An antibody Fv and a RimJ/RimL-family N-acetyltransferase

The target is a protein N-acetyltransferase of the RimJ/RimL family from Lewinellaceae, and the binder is an antibody Fv. Residues are numbered sequentially along each chain shown, and the prefixes H: and L: mark the binder's heavy and light chains.

Target sequence: MALQPPLETERLYLRKATPDDAHFFLALLTSKGWLDNIGDRGVYTLADAKKYLEEKILPGYQVPGQGTMLCVLKSDGTIIGNTGIYDRPGLDLKDFGFAFLEAFHGQGYAFEASVANLAYAKSHGINELLAITLPTNGPSLRLLGRLGFEREKMIRLEGDPEELVLLRRTSNTTT
Starting binder: VH: DVQLQESGPSLVKPSQTLSLTCSVTGDSVRIGFWSWIRKFPGNRLEYMGYVNLYGETYYNPSLKSRISITRDTSKNQYYLDLNSVTTEDTATYYCANLNEYYWGQGTLVTVSA VL: DIVLTQSPATLSVTPGNSVSLSCRASQSIGEKLHWYQQKSHESPRLLIKYASERASGIPSRFRGRGRGTRFRLSINSVETEDFGMYFCQQTNKLLATFGGGTKLEIK

Co-folded model of the target and the binder:
């Protein structure tokens, strides 16, 4: 049976983004962790964040089992991060990603959310995923390893000066 | 009808800490990005920094060792502390939310012996 | 840092005449430039956002244009309430920076 958002975990709800979530995206995309490890997306005002939502986030929901899931604390409704599955130019399969605000690192939230999002993807027939990250992003590499992603090779995406680690996961590796 | 109102001392001695309060009505400091901006006597505007909805801060590098911006969501206020002031810190100080284009009326702070 | 250079520093005009103010950015900022008016003892008032979009309630005599590094604010048929300081501001990078201002004064 195919899962549908909102997804529920021990501490989180995972839901689709709406246009009303622009402040979260502005905070995330201007955070040091995002700028250092993911990259500058030109989002520095609320108007930029609203445009980013409309152009880069909301369209992804037209394909079942993928798109950005906002991670919301059950305790107080705070949006603390996201995890998503995307069609990225330059990759031959969908890729998996996550990003959380710094205050919520190191508390198991990213793993908890990722397990739920991967189950959601599997329930819609998405059984094989890639992930990419900087080789210097130790926390991301460790989390991906725990989720069953295995390092495959280094790649360079067109127009990107940085080499990235490519990892692969098949859904029967953990469940 | 959102209003931002600065309050604090109008005169501060060199080497002391300048402390200002921004009181916000009509909107909540729990949401958005809340800033301090100052205008020097020669009409030069300087963006000092902000605190956001997660309590995270970003400061102008020229002020980084001296500036602190904090908030108190229960009072719907946010604050500027600028340490070790000199006469070059004499300016009109504004609180602002530039994403919503809100500005306070400004408060002149003079730093002199 | 993105430096904004405004010219002229002072512009004297007889009410009824038209003026144009310039703002130049040290690097391309697309259309992420905004114009403010500030009268004595008042806070800045937003006139134009994103190079050309008038803010709510701003008269049509105010017109912005430009892209990249060169921007202009035009005021057609200046009125007595238009005298004061005009600043440009960029939001292409953190933190926002401001131009040095143009003083519009009566001739």
């Amino acid at each position: 049976m195919a899962l549908q958002p909102p997804l529920e975990t021990e501490r989180l709800y995972l839901r689709k983004a709406t246009p009303d979530d622009a402040h979260f995206f502005l905070a995330l995309l201007t955070s040091k962790g995002w700028l250092d490890n993911i990259g500058d997306r030109g989002v520095y005002t609320l108007a930029d964040a609203k445009k980013y939502l409309e152009e880069k986030i909301l369209p992804g929901y037209q394909v079942p089992g993928q798109g950005t899931m906002l991670c919301v604390l059950k305790s107080d409704g705070t949006i603390i991060g996201n995890t998503g599955i995307y069609d990225r130019p330059g990759l031959d399969l969908k890729d998996f990603g996550f990003a959380f605000l710094e205050a919520f690192h190191g508390q198991g939230y990213a793993f908890e959310a990722s397990v739920a999002n991967l189950a959601y993807a599997k329930s819609h027939g998405i059984n094989e995923l890639l992930a990419i990250t900087l080789p210097t992003n130790g926390p991301s590499l460790r989390l991906l390893g725990r989720l069953g992603f295995e390092r495959e090779k280094m790649i360079r995406l067109e127009g990107d000066p940085e080499e990235l680690v490519l990892l692969r996961r098949t859904s029967n590796t953990t469940t | 009808d959102v209003q931002l109102q600065e309050s604090g001392p109008s005169l501060v001695k060199p080497s002391q800490t300048l402390s200002l309060t921004c009181s916000v009505t009509g909107d909540s400091v729990r949401i958005g990005f809340w800033s301090w901006i100052r205008k020097f006597p020669g009409n030069r505007l300087e963006y000092m920094g902000y605190v956001n909805l997660y309590g995270e801060t970003y400061y102008n590098p020229s002020l980084k060792s001296r500036i602190s911006i904090t908030r108190d969501t229960s009072k719907n206020q946010y604050y500027l502390d600028l340490n070790s002031v000199t006469t070059e810190d004499t300016a009109t100080y504004y609180c602002a939310n530039l994403n919503e284009y809100y500005w306070g009326q400004g408060t002149l702070v003079t730093v002199s012996a | 840092d993105i430096v904004l250079t405004q010219s002229p520093a002072t512009l004297s005009v007889t009410p009824g005449n038209s003026v144009s103010l310039s703002c130049r950015a040290s690097q391309s900022i697309g259309e992420k430039l905004h114009w403010y008016q500030q009268k004595s003892h008042e806070s800045p008032r937003l006139l134009i956002k994103y190079a050309s979009e008038r803010a709510s309630g701003i008269p049509s005599r105010f017109r912005g244009r430009g892209r990249g590094t060169r921007f202009r604010l035009s005021i057609n048929s200046v009125e007595t309430e238009d005298f004061g300081m005009y600043f440009c501001q960029q939001t292409n990078k953190l933190l926002a920076t401001f131009g040095g201002g143009t003083k519009l004064e009566i001739k």

Every structure and every verdict on binding given here is computed from a modelled interface; none of it has been measured.

The first trial makes two mutations in the heavy chain: F to Y at position H:33, in CDR-H1, and L to F at position H:53, in CDR-H2. Their joint effect on binding is predicted to be strongly detrimental, and the starting design remains the incumbent. In that design, H:F33 lies against the target's L26 and A27, while H:L53 covers the target's H23. The variant's pose is too uncertain to show what replaces these contacts. One plausible reason is that Y brings a polar hydroxyl to the greasy patch formed by L26 and A27, but the two mutations come together and cannot be judged separately.

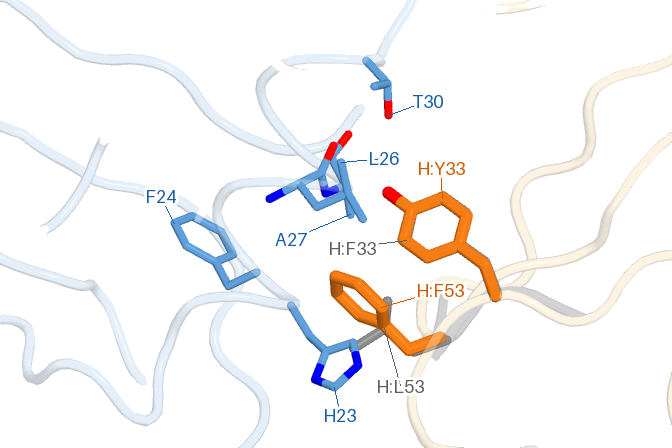
F to Y at position H:33 and L to F at position H:53, laid onto the earlier design's pose, with the old side chains in gray, the new ones in orange and the target's H23, F24, L26, A27 and T30 in blue. In every panel, a dashed line is a polar contact in that particular model; the text follows the consensus of the predictions, so the two can differ.

Trial 2 makes three mutations: I to Q at position H:31 and G to L at position H:32, both in CDR-H1, and Y to V at position H:54 in CDR-H2. This variant is predicted to be a much weaker binder than the incumbent, which stays in place. Before the change, H:I31 packs against the target's H23 and H:G32 only grazes it. H:Y54 does more: it rests on A27, T78, L101 and F104, and its side chain hydrogen-bonds to the backbone of I79. The model offers no dependable placement for the new side chains. V is smaller than Y and has no hydroxyl, so it probably cannot fill the same space or keep that hydrogen bond, though the share of the loss due to each mutation is unknown.

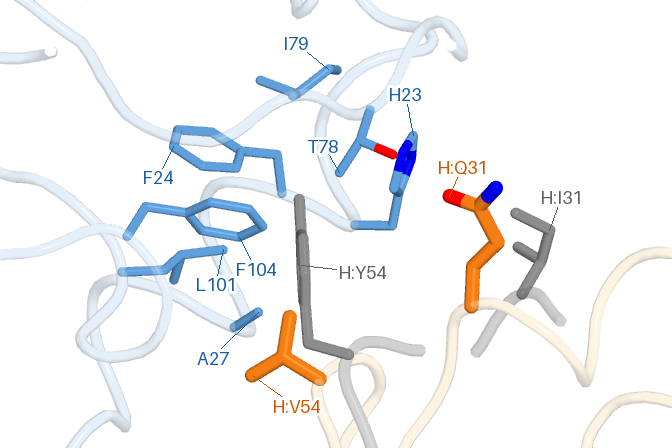
Y to V at position H:54 and I to Q at position H:31, with the target's H23, F24, A27, T78, I79, L101 and F104.

Trial 3 changes G to R at position H:32, in CDR-H1, and T to S at position L:91, in CDR-L3. The binder is changed at both places, and what follows for binding is a predicted enhancement, so both mutations are carried into a new incumbent. H:R32 now packs against the target's H23, where G had made only slight contact, and H:E100 gains a hydrogen bond to the same histidine. There are costs as well. H:I31 leaves H23, L:K93 loses its salt bridge with the target's D40, and L:S91 touches T45 and Y44 only lightly, where T had packed against T45. The longer R side chain can simply reach further than G, which may help, but the pair is not separated and the contacts point both ways.

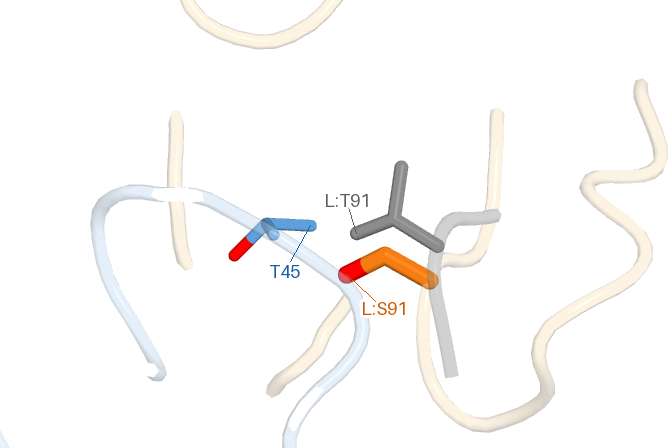
T to S at position L:91, with the target's T45.

Trial 4 makes the mutations E to D at position H:100, in CDR-H3, and K to Y at position L:32, in CDR-L1. Together they are predicted to be a large loss for binding, and the incumbent stands. In its pose, H:E100 hydrogen-bonds to the target's H23, and L:K32 lies lightly beside G42 and D48. The variant's own contacts cannot be read with confidence. K carries a positive charge that suits the acidic D48, and Y does not, which may account for part of the fall. The shorter D at H:100 may contribute too, and nothing here tells the two apart.

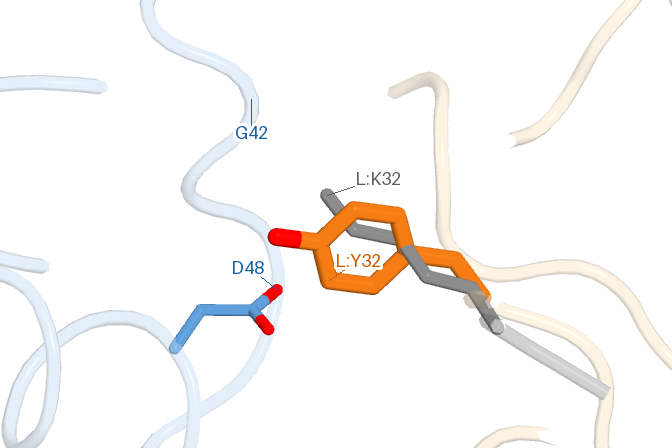
K to Y at position L:32, with the target's G42 and D48.

Trial 5 is a single mutation, R to Y at position H:32 in CDR-H1. Taken alone, this variant is expected to bind the target far less tightly than the incumbent, which is kept. H:R32 had been packing against the target's H23, and the model finds no settled position for the Y that replaces it. The contacts therefore do not explain the result. A tentative reading is that a bulky, uncharged ring is poorly accommodated here, whereas R is flexible as well as charged.

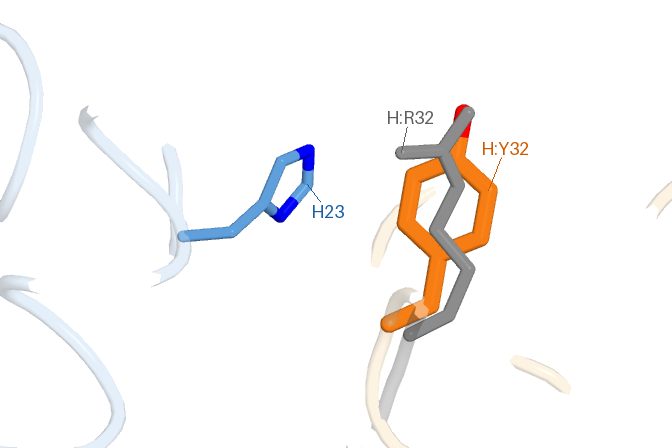
R to Y at position H:32, with the target's H23.

Trial 6 makes three mutations: R to G at position H:32 in CDR-H1, G to D at position L:30 in CDR-L1, and N to G at position L:92 in CDR-L3. The variant shows improved predicted binding to the target, and all three mutations pass into the new incumbent, which also keeps S at L:91. H:G32 again only brushes the target's H23, and the hydrogen bond from H:E100 to that residue disappears, but H:I31 returns to pack against it. L:D30 has no steady contact with the target, as was true of G, and position L:92 touches Y44 only lightly before and after. Giving up the R side chain may make room for H:I31 at H23. The contacts do not show whether either light-chain mutation helps.

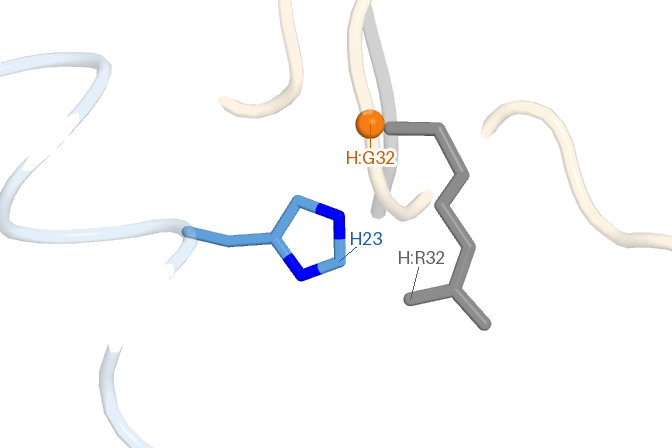
R to G at position H:32, with the target's H23.

Trial 7 combines F to M at position H:33 in CDR-H1, E to Y at position H:56 in CDR-H2, and S to T at position L:91 in CDR-L3. The effect on binding is predicted to be severely detrimental, and the incumbent is unchanged. It has H:F33 packed on the target's L26 and A27, with H:E56 lying loosely near A27, S31, L101, E102 and A103, and L:S91 lightly touching Y44 and T45. No reliable pose emerges for the variant. M is greasy but lacks the flat aromatic ring of F, which may matter against L26 and A27, though any of the three mutations could be responsible.

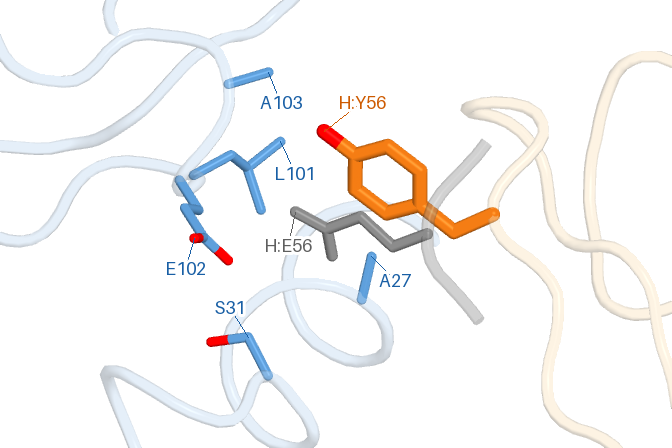
E to Y at position H:56, with the target's A27, S31, L101, E102 and A103.

Trial 8 is a single mutation, N to D at position H:99 in CDR-H3. The variant is predicted to be a stronger binder than the incumbent and takes its place. H:N99 packs against the target's L46 and hydrogen-bonds to its backbone. H:D99 keeps both of those contacts and also packs against T45. Since N and D are nearly the same size, the added negative charge is the likeliest source of the gain, and here the credit belongs to one mutation.

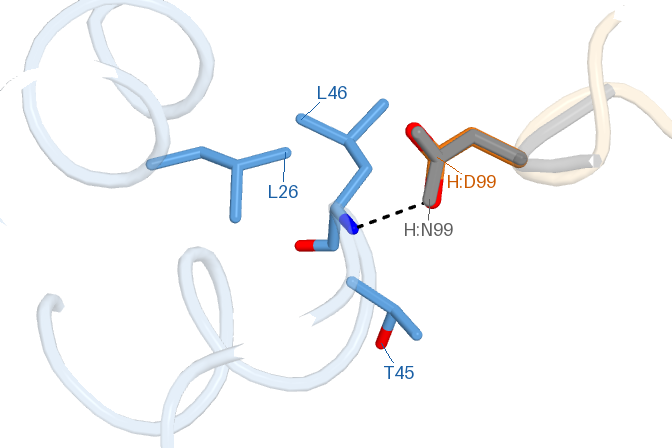
N to D at position H:99, with the target's L26, T45 and L46.

Trial 9 changes D back to N at position H:99 and makes two light-chain mutations, K to Y at position L:32 in CDR-L1 and Y to F at position L:50 in CDR-L2. The binder is changed in three places, and what follows is a large predicted impairment, so the incumbent holds. In it, L:K32 forms a salt bridge with the target's D48 and hydrogen-bonds to the backbone of G42, while L:Y50 hydrogen-bonds to T45 and packs on A47. The variant's pose is not firm enough to compare. Y cannot supply the charge of K, and F lacks the hydroxyl of Y, so both light-chain contacts are probably weakened, but the three effects remain entangled.

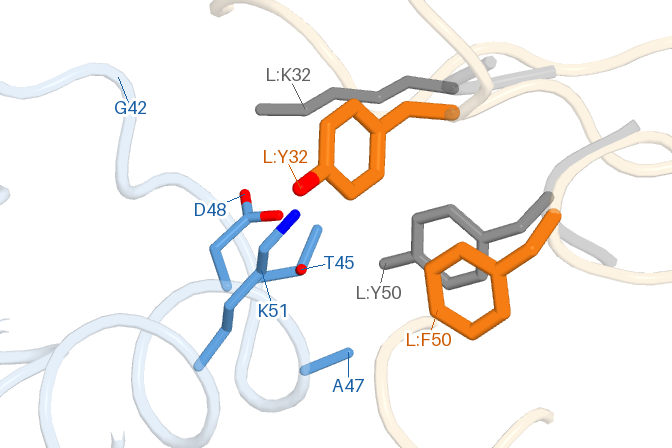
K to Y at position L:32 and Y to F at position L:50, laid onto the earlier design's pose, with the target's G42, T45, A47, D48 and K51.

Trial 10 pairs Y to L at position H:50, in CDR-H2, with K to Y at position L:93, in CDR-L3. The pair is predicted to be a heavy loss for binding, and the incumbent remains. H:Y50 makes only slight contact with the target's T30, and L50 makes none that lasts. L:K93 merely grazes Y44, whereas Y93 packs against it. One contact fades and another grows, so the contacts do not account for so large a fall.

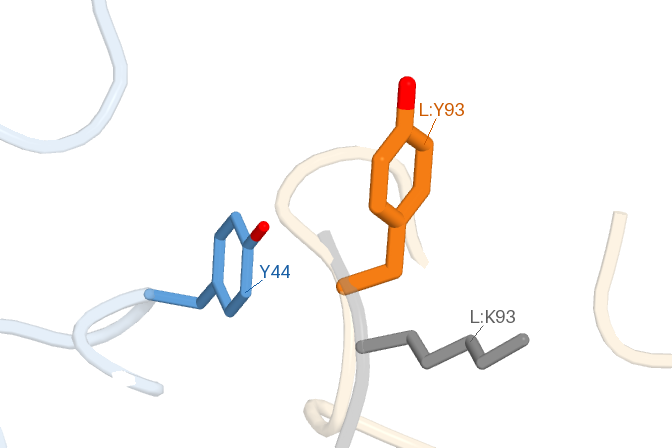
K to Y at position L:93, with the target's Y44.

Trial 11 makes three heavy-chain mutations: I to F at position H:31 in CDR-H1, Y to F at position H:50 in CDR-H2, and D to Y at position H:99 in CDR-H3. This variant is expected to bind the target far less tightly than the incumbent, which is retained. There, H:I31 packs on the target's H23, H:Y50 lightly meets T30, and H:D99 packs on T45 and L46 while hydrogen-bonding to the backbone of L46. The new contacts cannot be read reliably. Y is much larger than D and uncharged, so it may not fit the place beside T45 and L46, although the other two mutations may share the blame.

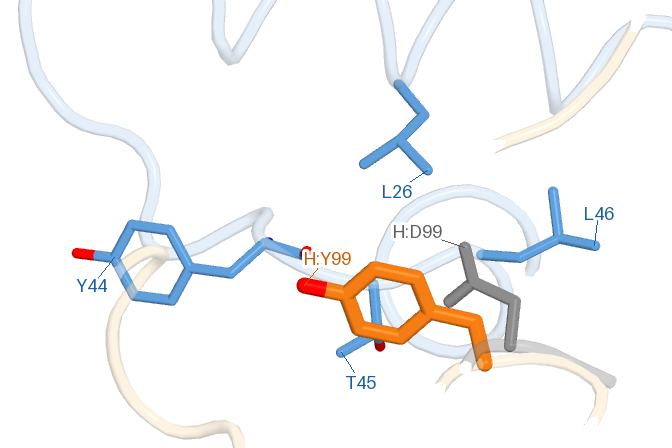
D to Y at position H:99, laid onto the earlier design's pose, with the target's L26, Y44, T45 and L46.

Trial 12 changes F to V at position H:33, in CDR-H1, and L to R at position H:53, in CDR-H2. The variant shows sharply reduced predicted binding to the target, and the incumbent stays. H:F33 had packed on the target's L26 and A27, while V33 makes only slight contact with L26. H:R53 still packs on H23, as L did. The small V probably leaves part of the greasy patch uncovered, but a charged side chain at H:53 could also be costly.

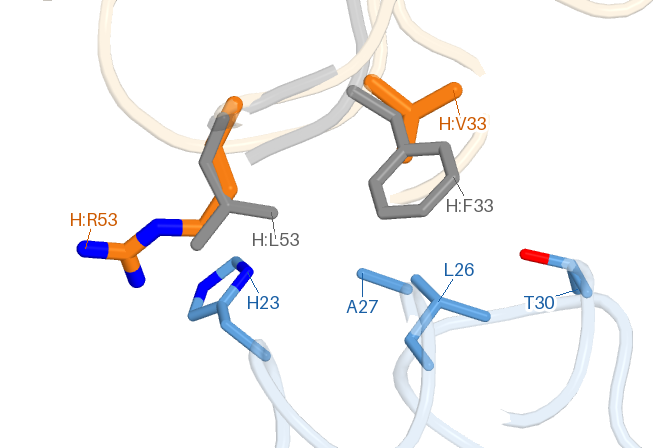
F to V at position H:33 and L to R at position H:53, with the target's H23, L26, A27 and T30.

Trial 13 joins D to F at position H:99, in CDR-H3, with L to M at position L:94, in CDR-L3. Their effect on binding is predicted to be strongly detrimental, and the incumbent is not displaced. H:F99 still packs on the target's T45 but loses both its packing on L46 and the hydrogen bond to that residue's backbone. L:M94 keeps the contacts of L with T30 and Y44. The visible damage is thus at H:99, where F has no polar group to hold the hydrogen bond, though a cost from M is not excluded.

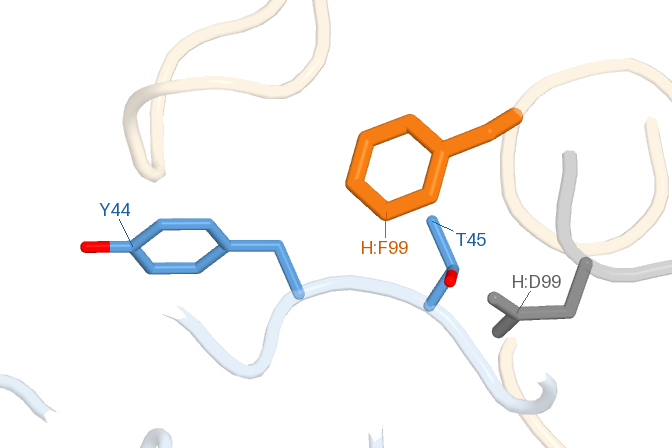
D to F at position H:99, with the old binder laid onto the new pose, and the target's Y44 and T45.

Trial 14 combines L to I at position H:53, in CDR-H2, with Y to L at position L:50, in CDR-L2. The variant is predicted to be a weaker binder than the incumbent, by a plain rather than a large margin, and neither mutation is kept. H:I53 packs on the target's H23, as L did, and adds A27, while H:Y54 gains contact with F104. On the light chain, L:L50 has no steady contact, so the hydrogen bond to T45 and the packing on A47 are gone. L has no polar group to replace the hydroxyl of Y, and that loss may outweigh the heavy-chain gains.

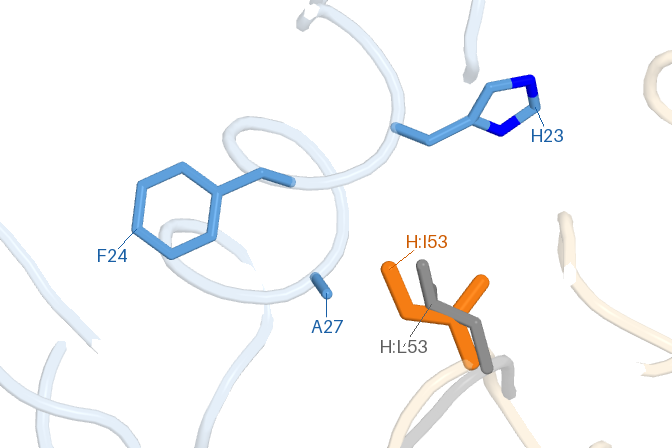
L to I at position H:53, with the target's H23, F24 and A27.

The best design overall is therefore the one that emerged from trial 8, and it is predicted to be far better than the start. It differs from the starting binder by N to D at position H:99, G to D at L:30, T to S at L:91 and N to G at L:92, with H:32 back to its original G.

Final binder: VH: DVQLQESGPSLVKPSQTLSLTCSVTGDSVRIGFWSWIRKFPGNRLEYMGYVNLYGETYYNPSLKSRISITRDTSKNQYYLDLNSVTTEDTATYYCANLDEYYWGQGTLVTVSA VL: DIVLTQSPATLSVTPGNSVSLSCRASQSIDEKLHWYQQKSHESPRLLIKYASERASGIPSRFRGRGRGTRFRLSINSVETEDFGMYFCQQSGKLLATFGGGTKLEIK

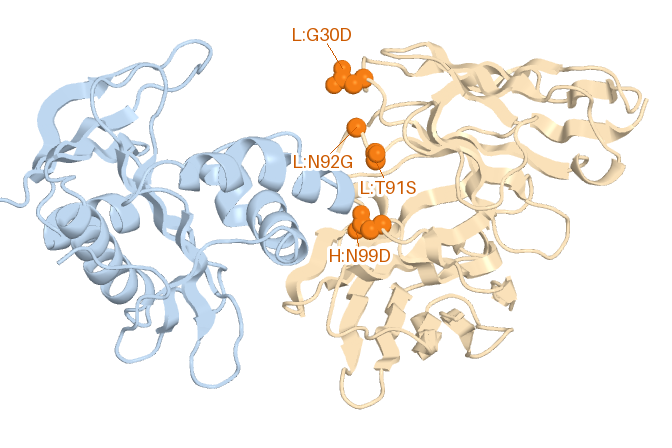
The whole final complex, with the target in pale blue, the binder in pale orange and the side chains that differ from the start as orange spheres.

What the predictions favor is a greasy heavy-chain surface beside a polar and charged light-chain edge. At H:33 they favor F against the target's L26 and A27; Y, M and V all fare far worse, though always in company. I at H:31 and L at H:53 suit H23, and no replacement tried at either position belongs to an improved design. Y at H:54 offers both a broad ring and a hydrogen bond to the backbone of I79, and its one replacement, V, falls in a group of three.

The clearest lesson is at H:99, where a small, negatively charged D beside T45 and L46 is predicted to beat N when tested alone; the large aromatics Y and F appear only in much weaker variants. At H:32, G and R both occur in improved designs, while Y alone is sharply worse, so bulky uncharged side chains are best avoided there.

On the light chain, the predictions favor a positive K at L:32 to meet D48, and a Y at L:50 whose hydroxyl can reach T45. Removing either accompanies a loss each time, but never in isolation. The small residues at L:91 and L:92 and the D at L:30 arrive within improved groups, so their own worth is unproven. A sound next design would leave H:33, H:54, H:99, L:32 and L:50 alone and test other positions one mutation at a time.